Biochemist: The target is a bacterial HIT domain-containing protein: MEDMVKDPNCAYCMQGELVAKFGYPVCEMKTGFLYVFKEQSKKGRVVLAHRKHVSELIDLTDEERNDFFAEVAQVARAVHKVFQPDKVNYGAYGDTGHHLHFHIVPKYKGGEEWGGTFEMNSGRTMLTDAEYEKMAEDLRQALKEV

The starting antibody Fv, numbered sequentially along each chain, is: VH: EVQLQQSGPELVKPGASVKMSCKASGYKFAVFYMHWVKQKPGQGLEWIGYILDVLDTTKYNEKFKGKATLTSDKSSSTAYMELSSLTSEDSAVYYCARLALKHYWGQGTLVTVSA VL: DIVMTQSPATLSVTPGDRVSLSCRASQSDGYYVHWYRQKSHESPRLLIKYVSFLESGIPSRFSGSGSGSDFTLSINSVEPEDVGVYYCQNFDDYPFTFGSGTKLEIK

In silico complex, binder last:
């Protein structure tokens, strides 16, 4: 049996100021933790980070992975309810990060990214804390119903 | 600096109810599960359930349904547990705990049920 | 409910000994087993999460291992401060049951 390596620099493991640079907390969930992504050029973009420090989907058992994707779907339903996008895109990116997370990104017809992939750094749309809290509250209410 | 500060010890009579508190500080109380755990004197730990304030969600160990009621107050960052219809079997230390990534435990509330 | 069976119930050791504490789940578990130490009159303290992840601030003499239904907490050189009761916990499915504990004593 081998020891698992801790990563004291992982924002999702340590939470606090590291995660606060890019995420505003919505709530703890069964398989992970949900954040409003702070860059909001794609209005309603959220991140669901898995509760375990694992690098990729293949590091989960089939049961763990199925449970995680059920929650990704639940979050997507909440995003649809609150933001009424035309479509939601999903992405797990992180060449240098070692903690599994999914971006859940609403897209709108007539938007500049419609028909293509979403960009990580398009626009520099940062909101106020009050605006992040409003989005988080709307998502919390939607999560109760989906 | 995360702290979970629990209310003081309770001496109560059989058949009564008791409500204890767990005040959180140093983190966003309402967005994390708060768990409750029972430990009878000289015995092991039993998971009672949890509450998540922002979603109005509770989950109970079936053994404690009807015995324990979990509530919370976001404005005071306080979780509560009420135990009803007390018997000597309810005499125990009760812990609140945050069991996400880093774990934090309260100091425990001693409940003694005595005639 | 998942029953967590711990053995031995009591373990008496000399400082410097290497010890292993066993925890068996009644059903095959994934990676959701935690280990705690509880000293007399104190709250439980997390040592190991998710089978083998050492909690920050816990000495490296502690390690965890296991798969399927069998899990082990190891202390490679026991110190007097390690006296207490050790609990494993199922965190895979409700209810989040604890084992009955292993009491670690110094001879």
């Amino acid at each position: 049996m081998e020891d698992m390596v801790k990563d004291p620099n992982c924002a999702y493991c340590m939470q606090g100021e590291l995660v606060a640079k890019f995420g505003y907390p919505v709530c703890e969930m069964k398989t992970g933790f949900l954040y409003v992504f702070k860059e909001q050029s794609k209005k309603g973009r959220v991140v669901l980070a898995h509760r375990k420090h694992v690098s990729e989907l293949i590091d989960l058992t089939d049961e763990e992975r199925n449970d995680f994707f059920a929650e990704v779907a639940q979050v997507a339903r909440a995003v649809h309810k609150v933001f009424q996008p035309d479509k939601v895109n999903y992405g797990a990116y992180g060449d240098t990060g070692h903690h599994l997370h999914f971006h859940i990104v609403p897209k709108y017809k007539g938007g500049e990214e419609w028909g293509g992939t979403f960009e990580m750094n398009s626009g520099r749309t940062m909101l106020t804390d009050a605006e992040y809290e409003k989005m988080a509250e709307d998502l919390r209410q939607a999560l109760k119903e989906v | 600096e995360v702290q979970l500060q629990q209310s003081g010890p309770e001496l109560v009579k059989p058949g009564a109810s008791v409500k204890m508190s767990c005040k959180a500080s140093g983190y966003k109380f309402a967005v994390f599960y708060m768990h409750w755990v029972k430990q009878k004197p000289g015995q092991g730990l039993e998971w009672i359930g949890y509450i998540l304030d922002v979603l109005d969600t509770t989950k109970y160990n079936e053994k404690f349904k009807g015995k324990a009621t979990l509530t919370s107050d976001k404005s005071s960052s306080t979780a509560y547990m009420e135990l009803s219809s007390l018997t000597s079997e309810d005499s125990a230390v009760y812990y609140c705990a945050r069991l996400a990534l880093k774990h934090y435990w309260g100091q425990g509330t001693l409940v003694t049920v005595s005639a | 409910d998942i029953v967590m069976t711990q053995s031995p119930a009591t373990l008496s050791v000399t400082p410097g000994d290497r010890v292993s504490l066993s925890c068996r789940a009644s059903q095959s578990d994934g990676y959701y087993v935690h280990w705690y130490r509880q000293k007399s009159h104190e709250s439980p303290r997390l040592l190991i999460k998710y089978v083998s992840f050492l909690e920050s601030g816990i000495p490296s003499r502690f390690s965890g291992s296991g798969s399927g239904s069998d899990f082990t907490l190891s202390i490679n050189s026991v110190e007097p401060e390690d006296v207490g009761v050790y609990y494993c916990q199922n965190f895979d499915d409700y209810p989040f049951t604890f084992g009955s504990g292993t009491k670690l004593e110094i001879k």

Structural biologist: Every structure and every shift in binding here is computed, with no measurement to confirm it.

Biochemist: The first trial is heavy-chain Val31His + Phe32Arg, in CDR-H1. What do the old residues touch?

Structural biologist: Val31 rests on target Val26 and Cys27 and forms a backbone hydrogen bond with Glu28, while Phe32 meets target Phe33. The pair is predicted to be strongly deleterious. No reliable pose emerges, perhaps because polar side chains suit this largely nonpolar strand surface poorly.

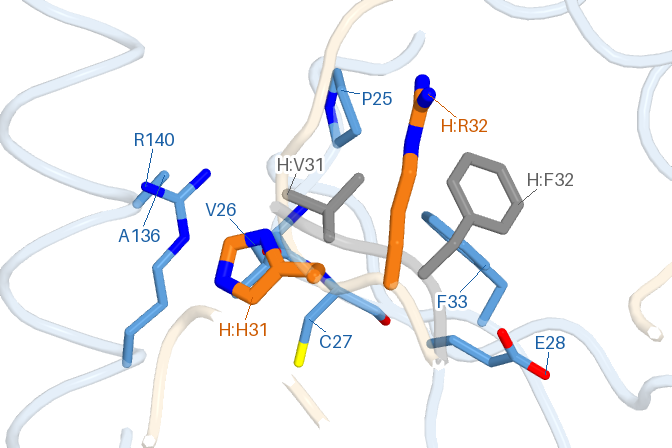
Heavy-chain Val31His + Phe32Arg overlaid on the earlier pose near target Val26, Cys27 and Phe33, with old side chains gray, new ones orange and target residues blue. Throughout, dashed lines are the polar contacts of just the one model drawn; the text counts only contacts that most of the models share.

Biochemist: What about heavy-chain Tyr33Ser with light-chain Tyr31Pro + Phe53Leu?

Structural biologist: Tyr33 lies against target Glu28 and Met29; Tyr31, in CDR-L1, against target Lys52 and Thr61; and Phe53, in CDR-L2, against target Met4 and His53. The prediction is sharply deleterious. Ser33 hydrogen-bonds to Glu28 but gives up the ring's packing, Pro31 disengages, and Leu53 moves to target Lys6 and Pro8. The pose shifts, and lost CDR-H2 contacts may add to the cost.

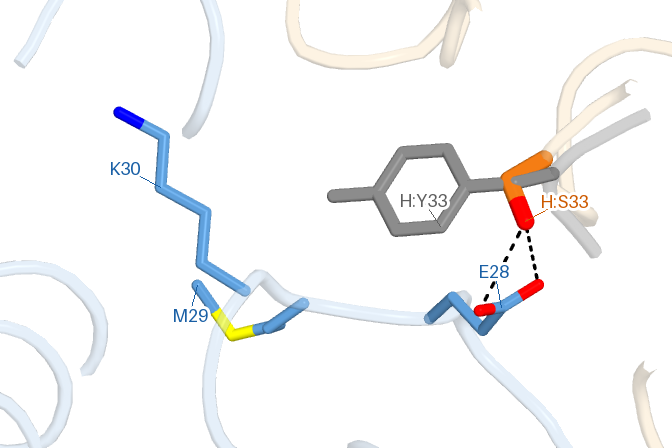
Heavy-chain Tyr33Ser beside target Glu28, Met29 and Lys30.

Biochemist: And heavy-chain Val31Thr + Asp56Glu with light-chain Phe91Tyr?

Structural biologist: Val31 sits on the target strand, Asp56 in CDR-H2 forms a salt bridge with target Lys144, and Phe91 in CDR-L3 holds target Arg51 by packing and a backbone hydrogen bond. These swaps are predicted to be deleterious. Thr31 and Glu56 preserve the old contacts, but Tyr91 only grazes Arg51, making it the likeliest culprit.

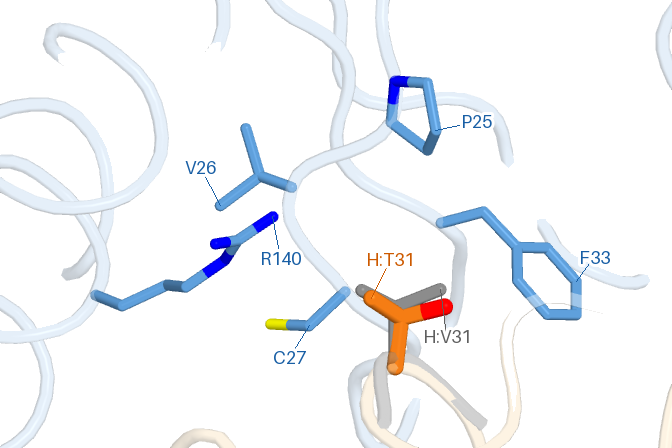
Heavy-chain Val31Thr near target Val26, Cys27 and Phe33.

Biochemist: How does heavy-chain Val54Ala + Leu101Phe fare?

Structural biologist: Val54, in CDR-H2, touches target Cys27 and Arg140; Leu101, in CDR-H3, touches target Cys13 and Gln15. The pair is predicted to be beneficial and becomes the running best. Ala54 retains only Arg140, Phe101 additionally reaches target Phe33, and heavy-chain Asp56 now packs against Lys144. The ring may fill spare room, or alanine may let its loop settle; their shares cannot be separated.

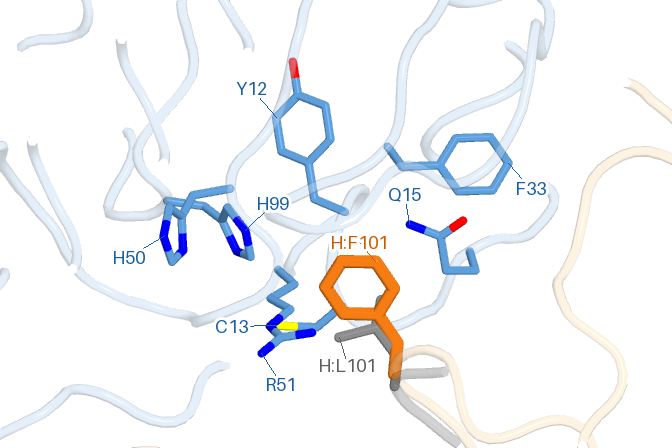
Heavy-chain Leu101Phe among target Cys13, Gln15 and Phe33.

Biochemist: From there, what of heavy-chain Phe101Asn with light-chain Phe53Asn?

Structural biologist: Phe101 contacts target Cys13, Gln15 and Phe33, and Phe53 contacts target Met4 and His53. The predicted effect is neutral, so both phenylalanines stay. Asn101 hydrogen-bonds with target Tyr12's backbone and with Gln15, while Asn53 touches target Val5. Polar bonds may make up for lost packing.

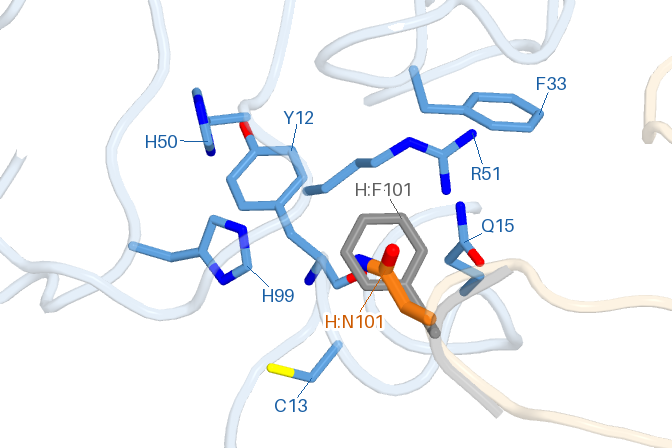
Heavy-chain Phe101Asn near target Tyr12, Cys13 and Gln15.

Biochemist: What happens with light-chain Tyr32Ile + Asp93His?

Structural biologist: In the running best, Tyr32 of CDR-L1 leans on target Arg51 and Lys52 and hydrogen-bonds to Glu64. Asp93, in CDR-L3, just brushes target Lys30. This comes out neutral in the prediction and is not kept. Ile32 retains the Arg51 and Lys52 contacts without the hydrogen bond, and His93 skims target Glu63. The tyrosine seems dispensable.

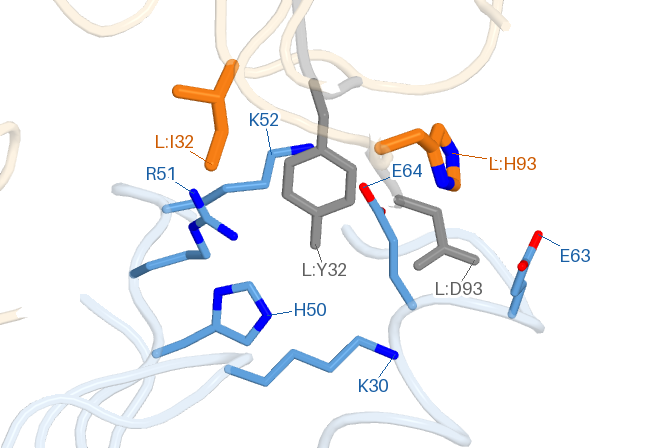
Light-chain Tyr32Ile + Asp93His near target Arg51, Lys52, Glu63 and Glu64.

Biochemist: Take heavy-chain Ala54Trp with light-chain Tyr31Lys + Tyr50Gln.

Structural biologist: Ala54 touches target Arg140, Tyr31 now meets target Thr61 and Glu64, and Tyr50 in CDR-L2 lies against target Arg51 and Lys52. A strongly deleterious effect is predicted. Trp54 spreads over Cys27 and the target helix bearing Arg140, but the pose shifts and heavy-chain Leu55 loses Cys27 and Arg140. Lys31 finds no stable partner, while Gln50 bonds to the target backbone. Tryptophan may be displacing a useful neighbor.

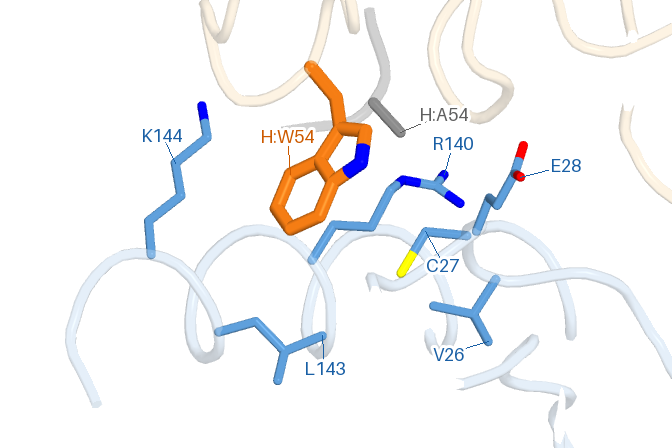
Heavy-chain Ala54Trp near target Cys27, Arg140, Leu143 and Lys144.

Biochemist: And heavy-chain Phe101Met with light-chain Phe53Leu?

Structural biologist: Phe101 sits among target Cys13, Gln15 and Phe33, with Phe53 on target Met4 and His53. The swaps are predicted to be neutral, leaving the running best unchanged. Met101 keeps those partners and adds target Arg51; Leu53 keeps only His53. Flexible methionine apparently fills the space as well as a ring.

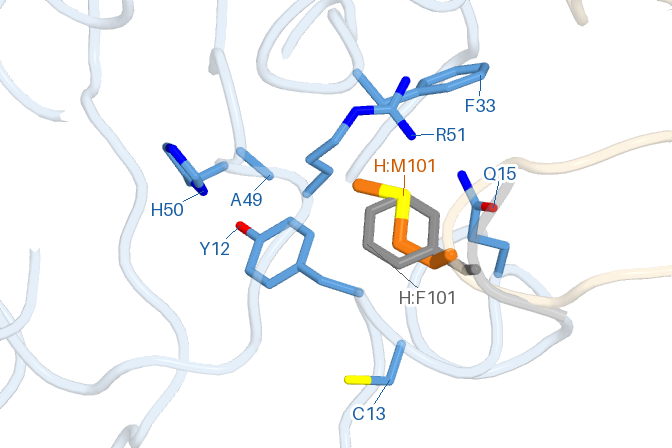
Heavy-chain Phe101Met near target Cys13, Gln15, Phe33 and Arg51.

Biochemist: What about heavy-chain Phe32Ser with light-chain Tyr31Phe + Tyr94Leu?

Structural biologist: Phe32 contacts target Phe33, Tyr31 contacts target Thr61 and Glu64, and Tyr94 in CDR-L3 has no lasting partner. The set is predicted to be highly deleterious. Ser32 and Phe31 scarcely reach the target, Leu94 stays uninvolved, and heavy-chain Val31 also loses target Phe33. Uncovering that aromatic residue is a plausible cause, though the swaps are not tested separately.

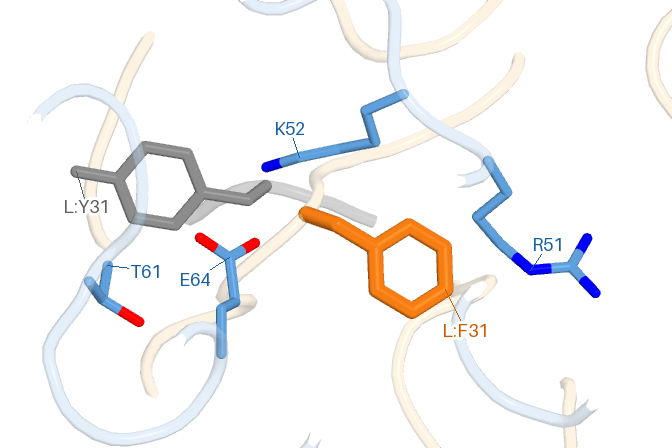
Light-chain Tyr31Phe near target Lys52, Thr61 and Glu64.

Biochemist: How about heavy-chain Ala54Asp with light-chain Tyr94Trp?

Structural biologist: Ala54 rests on target Arg140, and Tyr94 makes no consistent contact. Here the prediction is severely deleterious. Asp54 touches Arg140 without forming a salt bridge, Trp94 remains unengaged, and the pose shifts, breaking heavy-chain Asp56's bridge to target Lys144. An unpaired charge may be costly here, even beside an arginine.

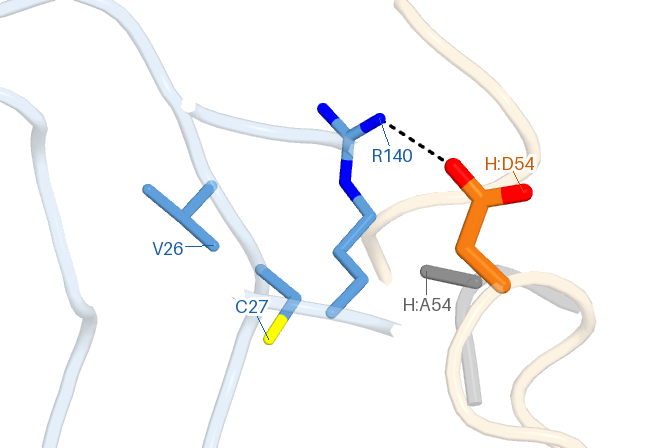
Heavy-chain Ala54Asp near target Val26, Cys27 and Arg140.

Biochemist: Consider heavy-chain Val31Tyr + Leu55Asp with light-chain Tyr50Ala.

Structural biologist: Val31 covers target Val26, Cys27 and Phe33. Leu55, in CDR-H2, spans target Cys27, Arg140 and Leu143, and Tyr50 meets target Arg51 and Lys52. Together they are predicted to be strongly deleterious. The antibody docks differently, with heavy-chain Tyr31 reaching target Arg140 and Lys144, while Asp55 and Ala50 lose contact. Stripping packing from both chains probably undermines the original pose.

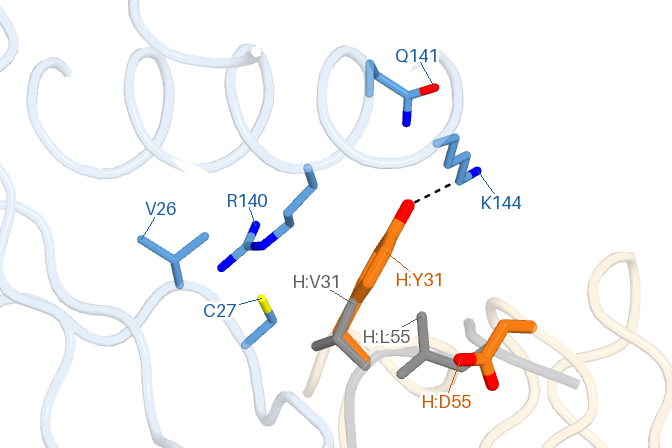
Heavy-chain Val31Tyr + Leu55Asp near target Cys27, Arg140 and Lys144, with the old binder overlaid on the new pose.

Biochemist: What do light-chain Tyr50His + Phe91Trp do?

Structural biologist: Both old rings press on target Arg51, and Tyr50 also touches target Lys52. The predicted result is deleterious. His50 retains only Lys52, and Trp91 only the backbone hydrogen bond to Arg51. Aromatic faces often suit arginine, so losing both packing contacts may explain the decline.

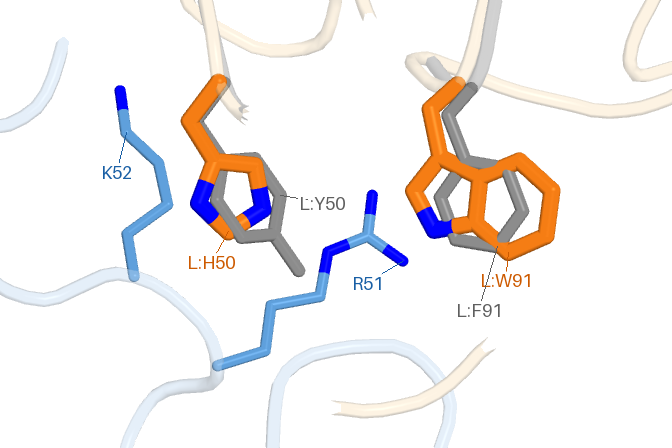
Light-chain Tyr50His + Phe91Trp beside target Arg51 and Lys52.

Biochemist: And heavy-chain Phe32Arg + Leu55Phe?

Structural biologist: Phe32 lies on target Phe33, and Leu55 on target Cys27, Arg140 and Leu143. This pair is predicted to be heavily deleterious. With no trustworthy pose, there are no new contacts to interpret. Arginine at 32 has accompanied such a result before, which casts suspicion on it without clearing Phe55.

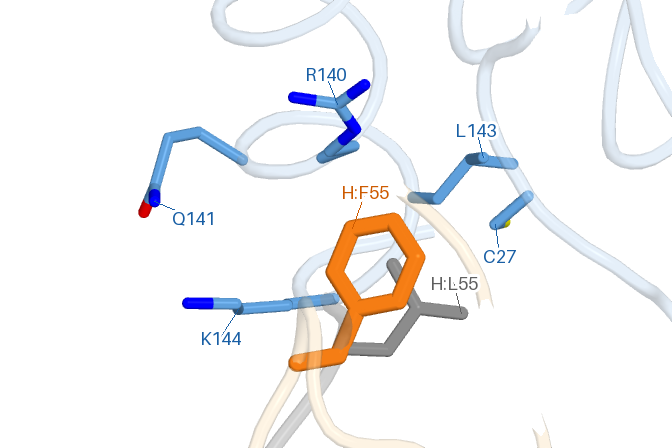
Heavy-chain Leu55Phe overlaid on the earlier pose near target Cys27, Arg140 and Leu143.

Biochemist: What of heavy-chain Val31Met + Leu55Gln with light-chain Phe91Glu?

Structural biologist: Val31 and Leu55 flank target Cys27, and Phe91 holds target Arg51. The model predicts a large deleterious effect. Met31 moves to target Pro25 and Arg140, Gln55 loses Arg140 and Leu143, and Glu91 forms a salt bridge with Arg51. Meanwhile, heavy-chain Lys28 and Asp56 lose their bridges to target Glu133 and Lys144. The new charge pair apparently cannot repay that disruption.

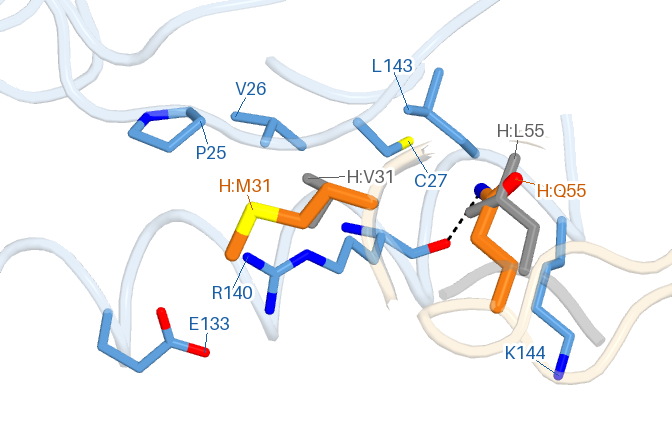
Heavy-chain Val31Met + Leu55Gln near target Pro25, Cys27, Arg140 and Lys144.

Biochemist: How does light-chain Tyr31Thr + Tyr32Asn + Phe53Thr fare?

Structural biologist: Tyr31 touches target Thr61 and Glu64; Tyr32 touches target Arg51 and Lys52 and bonds to Glu64; Phe53 touches target Met4 and His53. The trio is predicted to be beneficial and becomes the running best. Thr31 hydrogen-bonds to Lys52 and Glu64, Asn32 bonds to Glu64, and Thr53 has no regular contact. Short polar side chains may suit this charged patch, although no single swap can take the credit.

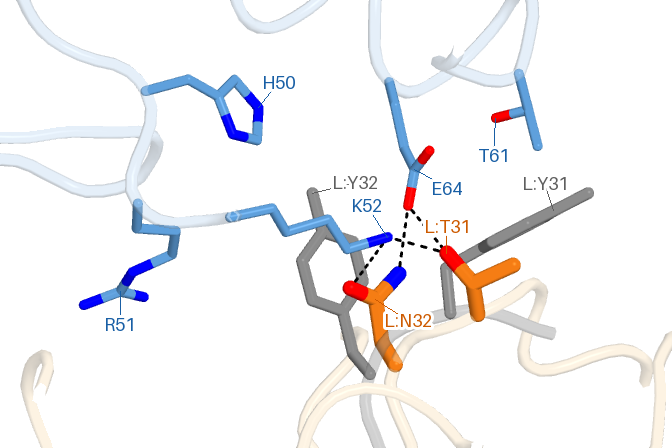
Light-chain Tyr31Thr + Tyr32Asn beside target Lys52 and Glu64.

Biochemist: On that background, what about heavy-chain Phe101Met with light-chain Tyr50Val + Glu55Ile?

Structural biologist: Phe101 now contacts target Tyr12, Gln15 and Phe33, Tyr50 contacts target Arg51 and Lys52, and Glu55 in CDR-L2 has no firm partner. Neutral is the prediction, so none is carried forward. The pose shifts, Val50 keeps only Lys52, and Ile55 remains unengaged. Met101 and light-chain Phe91 both pick up Arg51, possibly compensating for the tyrosine.

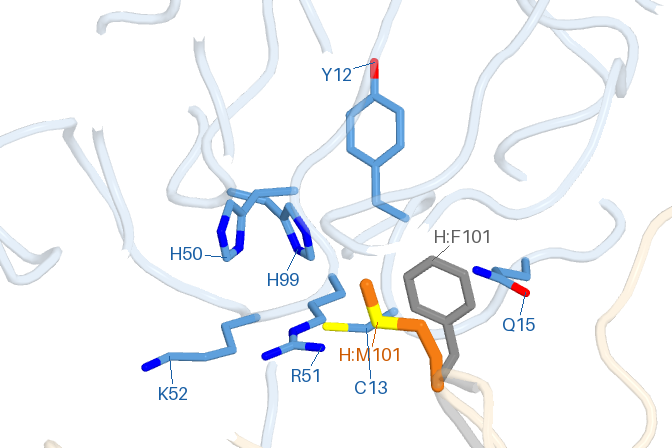
Heavy-chain Phe101Met near target Tyr12, Cys13, Gln15 and Arg51.

Biochemist: And heavy-chain Tyr33Arg + Leu55Glu?

Structural biologist: Tyr33 packs against target Glu28 and Met29 and hydrogen-bonds with Glu28 and Lys30. Leu55 contacts target Cys27, Arg140, Leu143 and Lys144. The swaps are predicted to be strongly deleterious and are dropped. No dependable pose appears. Although each new charge has an opposite one nearby, these sites probably depend more on packing.

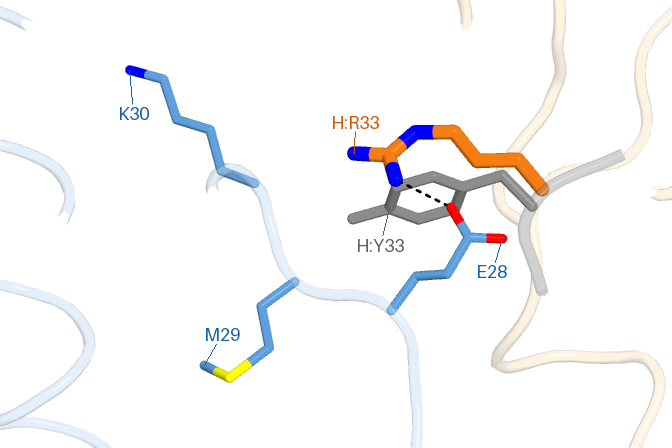
Heavy-chain Tyr33Arg near target Glu28, Met29 and Lys30.

Biochemist: Which design is best overall?

Structural biologist: The one carrying heavy-chain Val54Ala + Leu101Phe and light-chain Tyr31Thr + Tyr32Asn + Phe53Thr. It is predicted to be far better than the start, with a confidently modelled interface: VH: EVQLQQSGPELVKPGASVKMSCKASGYKFAVFYMHWVKQKPGQGLEWIGYILDALDTTKYNEKFKGKATLTSDKSSSTAYMELSSLTSEDSAVYYCARLAFKHYWGQGTLVTVSA VL: DIVMTQSPATLSVTPGDRVSLSCRASQSDGTNVHWYRQKSHESPRLLIKYVSTLESGIPSRFSGSGSGSDFTLSINSVEPEDVGVYYCQNFDDYPFTFGSGTKLEIK

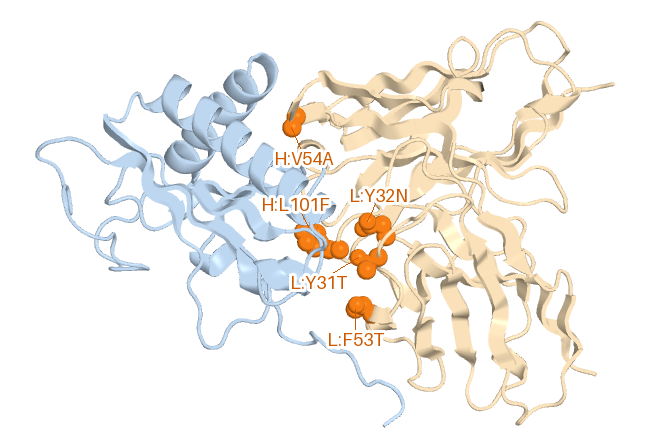
The whole final complex, with the target pale blue, the binder pale orange and side chains that differ from the start as orange spheres.

Biochemist: So what does this target want from a binder?

Structural biologist: The predictions favor keeping heavy-chain Val31, Phe32 and Tyr33 against target residues Val26 to Met29 and Phe33, with backbone hydrogen bonds to Glu28. They favor a small residue at heavy-chain 54 and leucine at 55, between target Cys27 and the Arg140 helix. Salt bridges from heavy-chain Lys28 and Asp56 to target Glu133 and Lys144 flank this patch. Heavy-chain 101 is more forgiving, accepting phenylalanine, methionine or asparagine.

On the light chain, they favor short hydrogen-bonding residues at 31 and 32, facing target Lys52 and Glu64, and some packing against target Arg51, which Tyr50 supplies in the final design. Phe91 is best left alone, while position 53 needs no ring.

Since swaps always come in groups, individual assignments remain inferences. Still, the predictions argue against bulk or charge at heavy-chain 54, replacing heavy-chain Phe32 or Leu55, and giving up packing merely to set a charge beside its opposite.